A tyrosine stands out among the leucines of the first helix of the target, a 1-acyl-sn-glycerol-3-phosphate acyltransferase from Streptosporangiales. This helix and a second greasy helical stretch form the site for a 65-residue minibinder. All structures and outcomes here come from computer prediction, and none has been tested experimentally.

Target: MNGALLRRYLWRTAFACNGGLRVEGTVPDGPCVVVANHSSHADTAALLAALPARRRPVVAAAADYWFAGPLRSLVCRTLVAGFPVRRGGGGSADLAHAVRLLEGGRIVVVFPEGTRSRDGRVGAFRSGAARVAEKAGVPIQPVTIQGTSEVLPVHGRVRRGQVLVRFNRPVHDLESAHDLIEADIS

Starting binder: DRDRDRDGDGGRDRERFERFKRFMKRFYRAMLKLAREDMSPEELEQLKRAFDKFFDAFEEFFRAQ

The predicted pose of the binder on its target:
Amino acid sequence: MNGALLRRYLWRTAFACNGGLRVEGTVPDGPCVVVANHSSHADTAALLAALPARRRPVVAAAADYWFAGPLRSLVCRTLVAGFPVRRGGGGSADLAHAVRLLEGGRIVVVFPEGTRSRDGRVGAFRSGAARVAEKAGVPIQPVTIQGTSEVLPVHGRVRRGQVLVRFNRPVHDLESAHDLIEADIS
Amino acid sequence: DRDRDRDGDGGRDRERFERFKRFMKRFYRAMLKLAREDMSPEELEQLKRAFDKFFDAFEEFFRAQ
């Protein structure tokens, strides 16, 4: 499917037109669970622009928001590559689905804070991302995203600015991922 | 929840959609210029086809309104 290629270049173009996107570190070459700090809707776009299209990355998306209506659902499926997850935990069904995506060679993106940060700080990582990665036999790929809260704040309009996506070393636990991301931001 | 705009203003909605289409065509050209330097001709054709499908899906959605 060529949707991943479209999303990568659509978002790379959008960022190039709006101040630039810098990608640092080693981009993953295999299936993994990407975990990242989250402060803006632009975070998803930045990850899709930076991740390899051949791995057809998909994003765990809050079902109550993105799939509540036909326009949001169309946007989510086409521009975000989202699959629905329940915020209170979908139990074993959501876990099994994410594992099947990873076993199919894809990258699964999870924002483990649960919600976007409102003060720019990295919140506690509370998610099943580590359990999904362990069950699928893949690493956790920590990614630090900077600049998106200035470009697309939670409340406000798009502003010009550079966005940075940094790929840290792969890890196998959420505490390590949190520490690497927090060190980059502080 | 902010879609309070009603269908009673169809001429203005059509004009907005036509401006959106023109913007998307300009954006498409910029995307192809960026992508042409980084990919094979085969990959570039895949990108063009994917964009056409994307644009068609949004056009069909707005026609169904």

Each trial makes one or two swaps in the reference, the best design so far, which is initially the starting binder.

## Trial 1: positions 35 and 58

The binder's alanine 35 changes to phenylalanine, and phenylalanine 58 to leucine. The alanine rests on the target's Tyr9, the phenylalanine on Leu74 and Val75. With these swaps, the binder is predicted to hold the target less firmly. No reliable binding arrangement emerges. Crowding at Tyr9 is plausible, but the two effects cannot be separated.

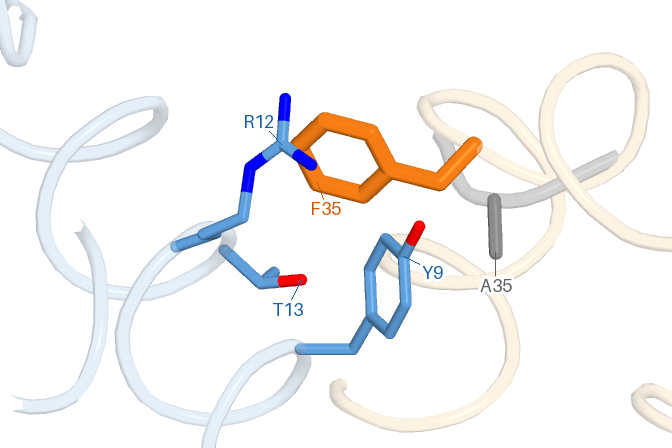
Alanine 35 to phenylalanine near target Tyr9, Arg12 and Thr13, with the old side chain gray, the new one orange and target residues blue. Throughout, dashed lines are the polar contacts of just the one model drawn; the text goes by what most predictions agree on, which may be fewer bonds.

## Trial 2: position 58

The binder's phenylalanine 58, against target Leu74 and Val75, changes to isoleucine. The swap is roughly neutral for predicted affinity, so the reference stays. Isoleucine finds no consistent partner, and the binder's Phe61 loses target Pro70. The ring's contacts seem dispensable here.

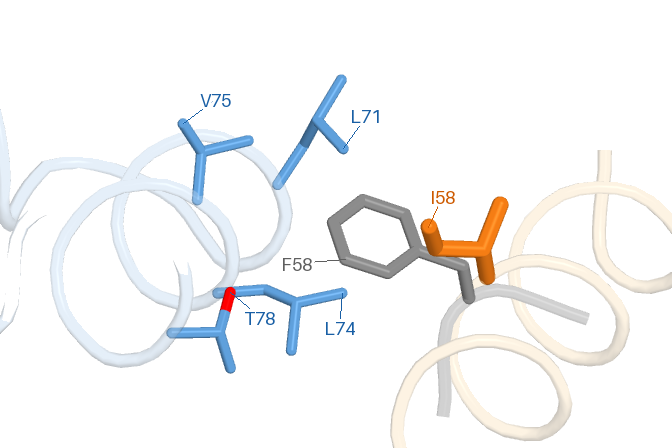
Phenylalanine 58 to isoleucine, with target Leu71, Leu74, Val75 and Thr78.

## Trial 3: positions 47 and 58

The binder's leucine 47 changes to isoleucine, and phenylalanine 58 to glutamate. The leucine lies against target Leu5, Leu6 and Tyr9, the phenylalanine against Leu74 and Val75. In this binder, the pair sharply reduces predicted binding. Its placement becomes uncertain. A charge facing greasy side chains is the likelier cause, since burying it costs favorable contact with water.

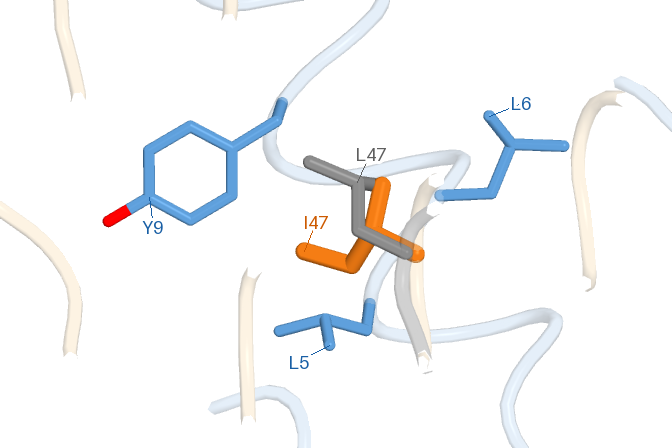
Leucine 47 to isoleucine, overlaid on the reference pose beside target Leu5, Leu6 and Tyr9.

## Trial 4: positions 46 and 61

The binder's glutamine 46, touching target Asn2, changes to glutamate, and phenylalanine 61, touching Pro70, Leu71 and Leu74, to isoleucine. Introducing both is expected to leave binding about intact, and the reference stands. Glutamate reaches the target's Met1 and Leu5. Isoleucine keeps both leucines but loses Pro70, and nearby packing thins. Gains and losses may cancel.

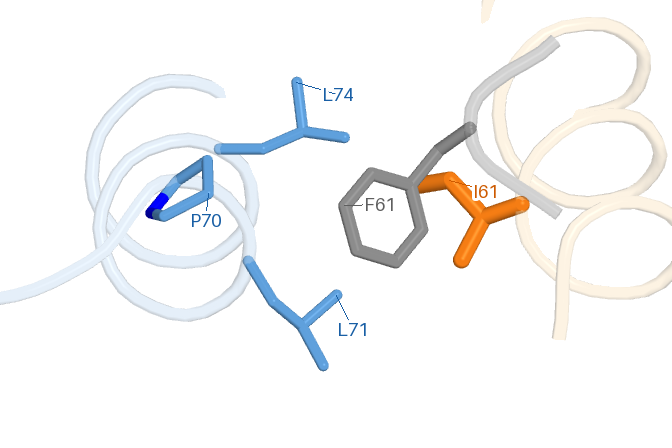
Phenylalanine 61 to isoleucine, with target Pro70, Leu71 and Leu74.

## Trial 5: position 31

The binder's methionine 31, nestled among target Leu6, Tyr9 and Thr13, changes to phenylalanine. In silico, this should lower affinity greatly. The complex has no dependable geometry. A flexible methionine can bend between helical side chains, where a broad, rigid ring probably cannot fit.

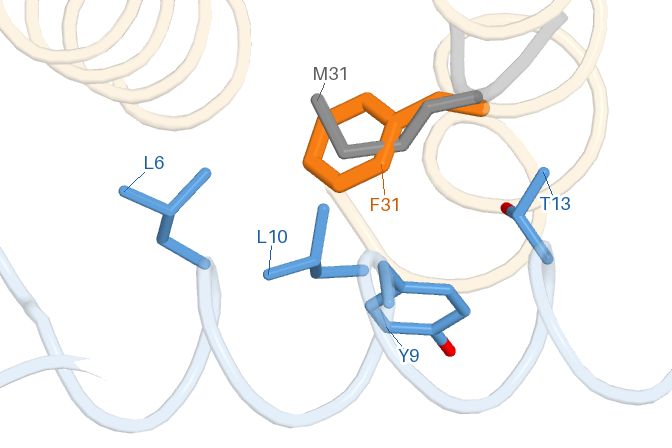
Methionine 31 to phenylalanine, with target Leu6, Tyr9, Leu10 and Thr13.

## Trial 6: position 38

The binder's aspartate 38, which only grazes target Tyr9, changes to phenylalanine. With this swap, the modelled binder holds the target far less firmly. It settles into no clear position. So light a contact does not explain the loss, though the small acid may suit this spot better than a greasy ring.

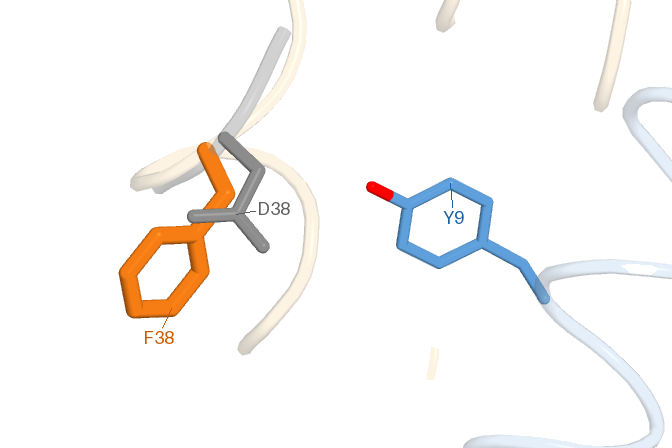
Aspartate 38 to phenylalanine, overlaid on the reference pose beside target Tyr9.

## Trial 7: position 27

The binder's phenylalanine 27, lying on target Leu10, Thr13 and Ala14, changes to leucine. The swap enhances predicted affinity and gives a new reference. Leucine keeps all three partners. The binder's Met24 gains target Leu10 and its Phe62 gains Leu71, while its Ala35 and Leu47 lose Tyr9. The smaller side chain may let the helices settle together more comfortably.

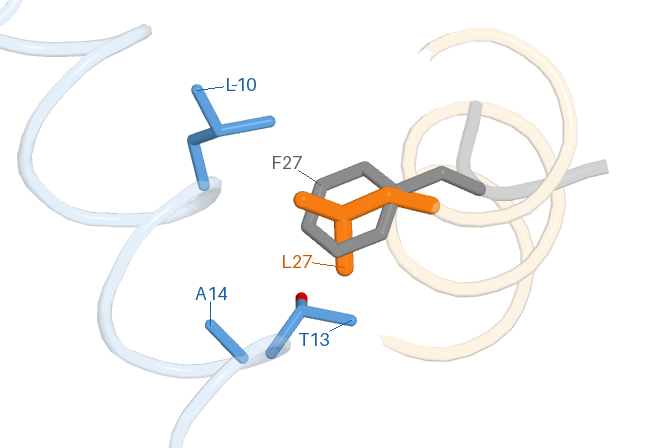
Phenylalanine 27 to leucine, with target Leu10, Thr13 and Ala14.

## Trial 8: position 38

The binder's aspartate 38, still just brushing target Tyr9, changes to isoleucine. In this binder, the swap severely reduces computed binding. No trustworthy complex results. Two differently shaped hydrophobic residues now fare alike, suggesting a need for polarity or charge here.

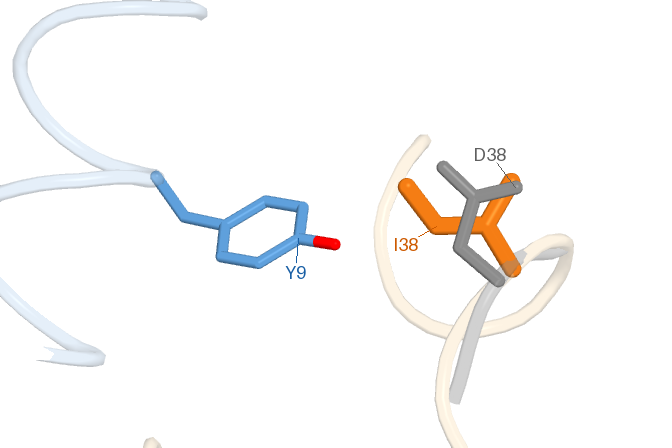
Aspartate 38 to isoleucine, overlaid on the reference pose beside target Tyr9.

## Trial 9: position 39

The binder's methionine 39, in the loop between its helices and touching target Leu5 and Tyr9, changes to leucine. Introducing leucine is predicted to raise binding, and this variant becomes the reference. Both contacts persist. The binder's Leu34 and Ala35 gain Tyr9, and Leu34 also gains Arg12, although binder Met24 and Leu27 lose some packing. The less flexible leucine may steady the loop around the tyrosine.

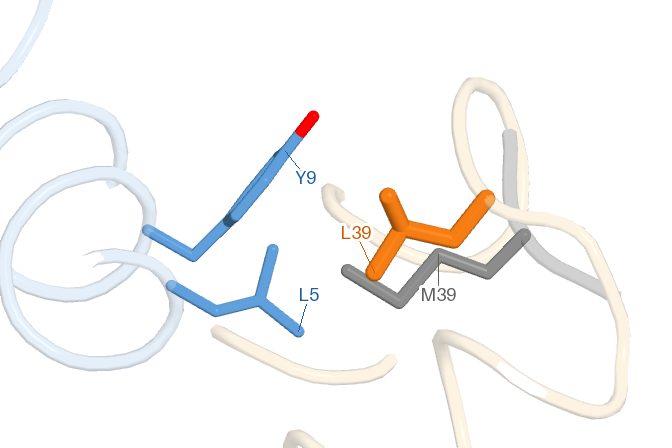
Methionine 39 to leucine, with target Leu5 and Tyr9.

## Trial 10: positions 58 and 61

The binder's phenylalanines 58 and 61 both change to methionine. The first now touches target Leu74 and Thr78, the second Pro70, Leu71 and Leu74. In silico, the pair should lower affinity. Binder Met58 only skims Leu74, and Met61 keeps just Pro70. Removing both rings probably leaves this hydrophobic patch too thinly covered.

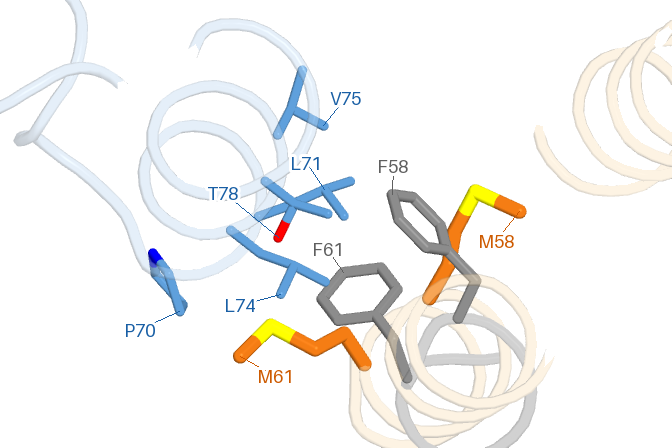
Phenylalanines 58 and 61 to methionine, with target Pro70, Leu71, Leu74, Val75 and Thr78.

## Trial 11: position 50

The binder's alanine 50, against target Asn2 and Leu6, changes to methionine. With methionine, the predicted hold on the target is less firm. Yet the longer side chain adds target Met1, Gly3 and Leu5 to its partners. More contact need not mean a better fit, and the bulk may crowd the start of the target's helix.

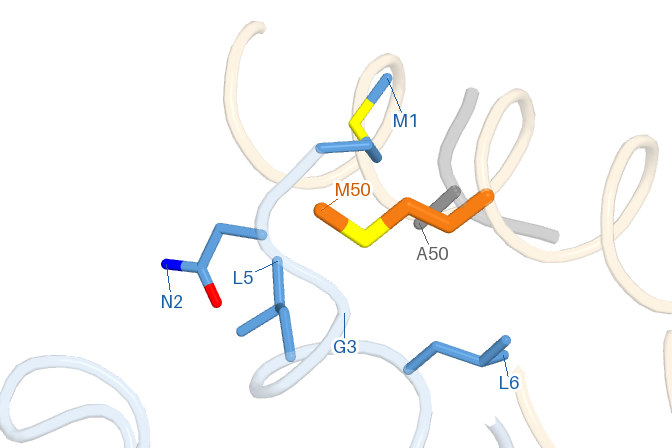
Alanine 50 to methionine, with target Met1, Asn2, Gly3, Leu5 and Leu6.

## Trial 12: positions 39 and 47

The binder's leucine 39 changes to alanine, and leucine 47 to isoleucine. Both touch target Leu5 and Tyr9, and the latter also Leu6. The double swap is about neutral for computed affinity and is not kept. Alanine retains only Tyr9, while isoleucine retains all three partners. A salt bridge from binder Asp38 to target Arg12 disappears, perhaps offset by new packing on target Thr13 and Leu5. Isoleucine's acceptance here points further toward glutamate as the problem in trial 3.

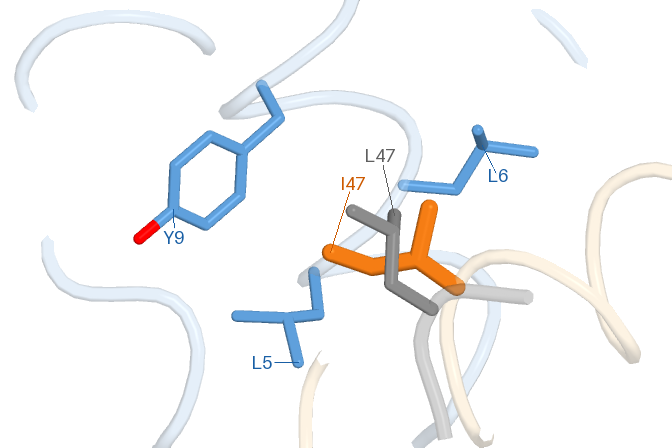
Leucine 47 to isoleucine, with target Leu5, Leu6 and Tyr9.

## Trial 13: position 46

The binder's glutamine 46, now in faint contact with target Asn2 and Leu5, changes to asparagine. In this binder, the swap scarcely alters predicted binding, so the reference remains. Asparagine sits against Asn2. Binder Leu27 and Met31 gain target Thr13, and the salt bridge to Arg12 again disappears. This edge position seems to accept various polar residues.

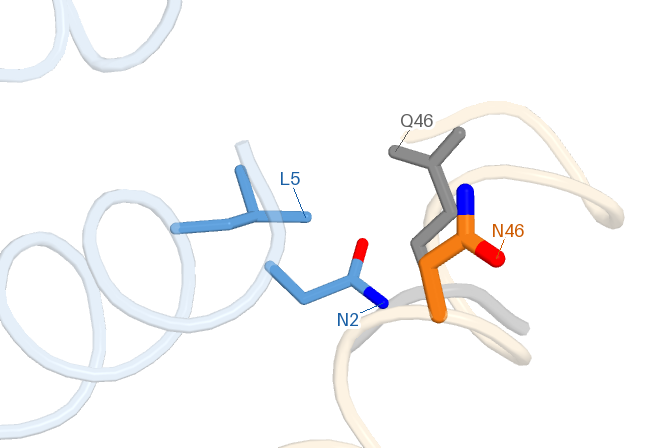
Glutamine 46 to asparagine, with target Asn2 and Leu5.

## Trial 14: positions 47 and 58

The binder's leucine 47, on target Leu5, Leu6 and Tyr9, changes to glycine, and phenylalanine 58, on Leu74 and Thr78, to tyrosine. Introducing both is expected to lower binding drastically. The binder cannot be placed with certainty. Glycine removes a packing side chain and tends to loosen helices, while tyrosine brings a hydroxyl to a greasy patch. Either could be responsible.

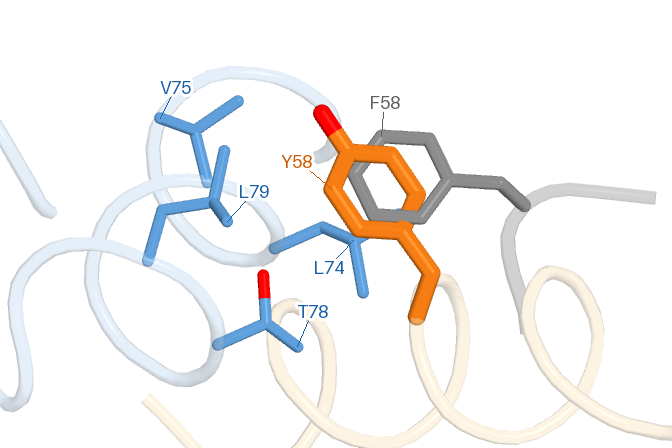
Phenylalanine 58 to tyrosine, overlaid on the reference pose beside target Leu74, Val75, Thr78 and Leu79.

## Trial 15: position 50

The binder's alanine 50, touching target Asn2 and Leu6, changes to valine. In silico, this should lower affinity. Valine keeps Leu6 and trades Asn2 for Met1, while binder Leu34 loses target Arg12 and binder Leu47 loses Tyr9. Together with the methionine result, this suggests that the position favors a very small side chain.

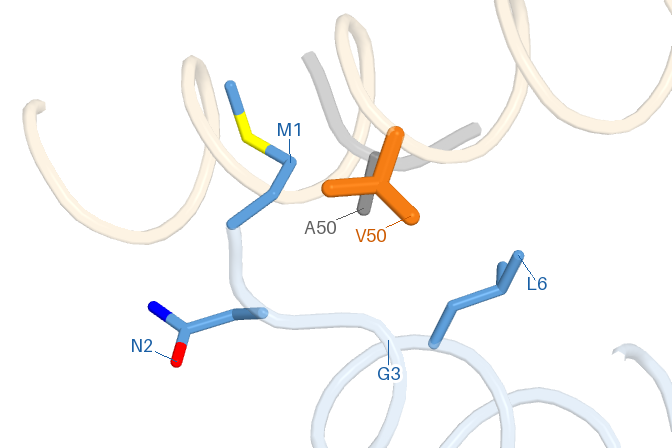
Alanine 50 to valine, with target Met1, Asn2, Gly3 and Leu6.

## Trial 16: positions 38 and 58

The binder's aspartate 38 changes to asparagine, and phenylalanine 58 to methionine. In the current reference, the aspartate packs against and hydrogen-bonds to target Tyr9 and forms a salt bridge with Arg12. The phenylalanine touches Leu74 and Thr78. With both swaps, the predicted hold is much weaker. Asparagine still touches Tyr9 but makes neither polar link, and methionine hardly reaches Leu74. The lost charge probably matters, although the methionine may contribute.

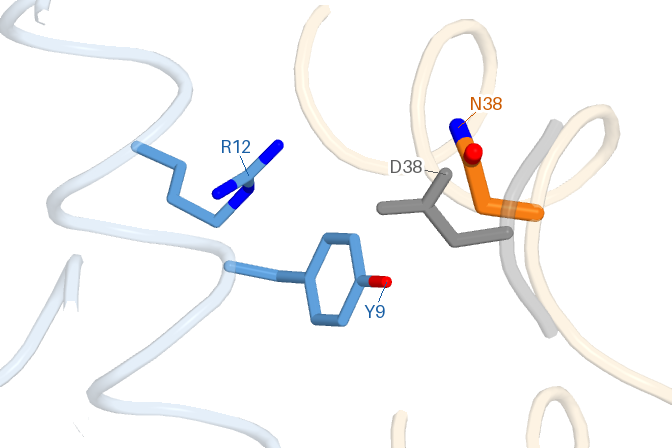
Aspartate 38 to asparagine, with target Tyr9 and Arg12.

## Trial 17: positions 38 and 57

The binder's aspartate 38, linked to target Tyr9 and Arg12, changes to glutamate, and alanine 57, grazing Leu74, to glutamine. The double swap enhances predicted affinity, and both changes enter the reference. Glutamate preserves the packing, hydrogen bond and salt bridge, while glutamine brushes Leu74 and Thr78. Binder Met24 regains target Leu10, and binder Leu27 and Met31 regain Thr13. The longer acid may give the helix room to settle, but neither swap is tested alone.

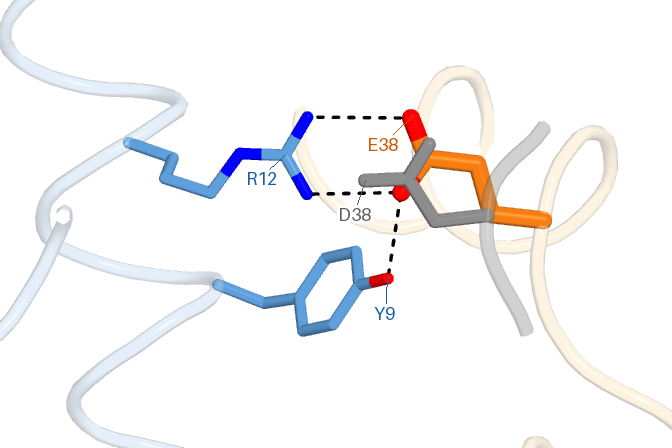
Aspartate 38 to glutamate, with target Tyr9 and Arg12.

## Trial 18: position 57

The binder's glutamine 57, lightly touching target Leu74 and Thr78, changes to phenylalanine. In this binder, the swap reduces modelled binding. The ring lies against Leu74, but binder Phe58 loses target Val75 and binder Glu38 loses its packing against Tyr9. Bulk at this margin may nudge the binder out of position.

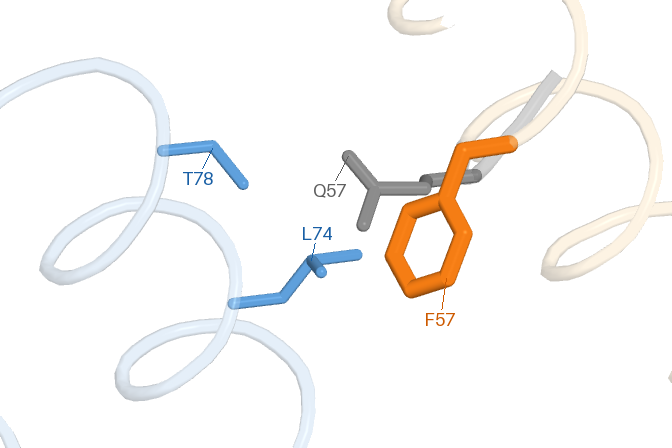
Glutamine 57 to phenylalanine, with target Leu74 and Thr78.

## What the target wants

The best design is that of trial 17. It carries phenylalanine 27 to leucine, aspartate 38 to glutamate, methionine 39 to leucine and alanine 57 to glutamine. It is predicted to bind far better than the starting binder, with a confidently modelled interface.

Final binder: DRDRDRDGDGGRDRERFERFKRFMKRLYRAMLKLAREELSPEELEQLKRAFDKFFDQFEEFFRAQ

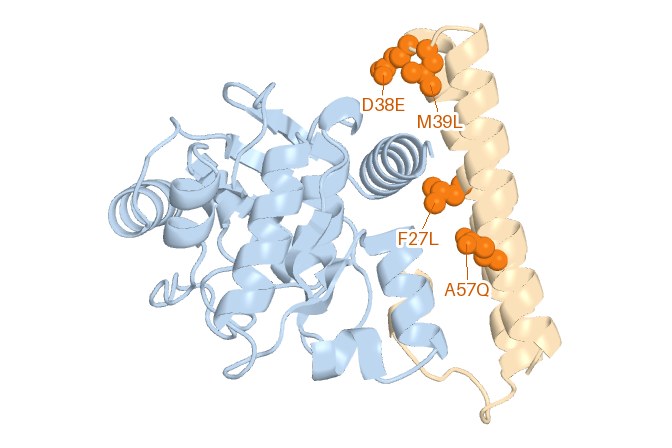
The final complex, with the target pale blue, the binder pale orange and side chains that differ from the start as orange spheres.

The predictions favor aliphatic side chains along the target's first helix: binder Leu27 and Met31 over Leu10 and Thr13, Leu34 beside Tyr9, and Leu39 and Leu47 around Leu5 and Tyr9. They also favor an acid at binder position 38, facing target Tyr9 and Arg12, although the salt bridge can lapse without an overall penalty. Binder position 50 does best as alanine, and positions 46 and 57 suit polar residues.

The target's second patch, from Pro70 to Leu79, is covered by binder Phe54, Phe58 and Phe61. Isoleucine is tolerated at 58, or at 61 alongside another swap, but replacing both rings with methionine weakens predicted binding.

The predictions argue against phenylalanine at binder positions 27, 31 and 57, hydrophobic residues at 38 and extra bulk at 50. Less certainly, because these swaps come in pairs, they disfavor a ring at 35, asparagine at 38, glycine at 47, and charge or a hydroxyl at 58.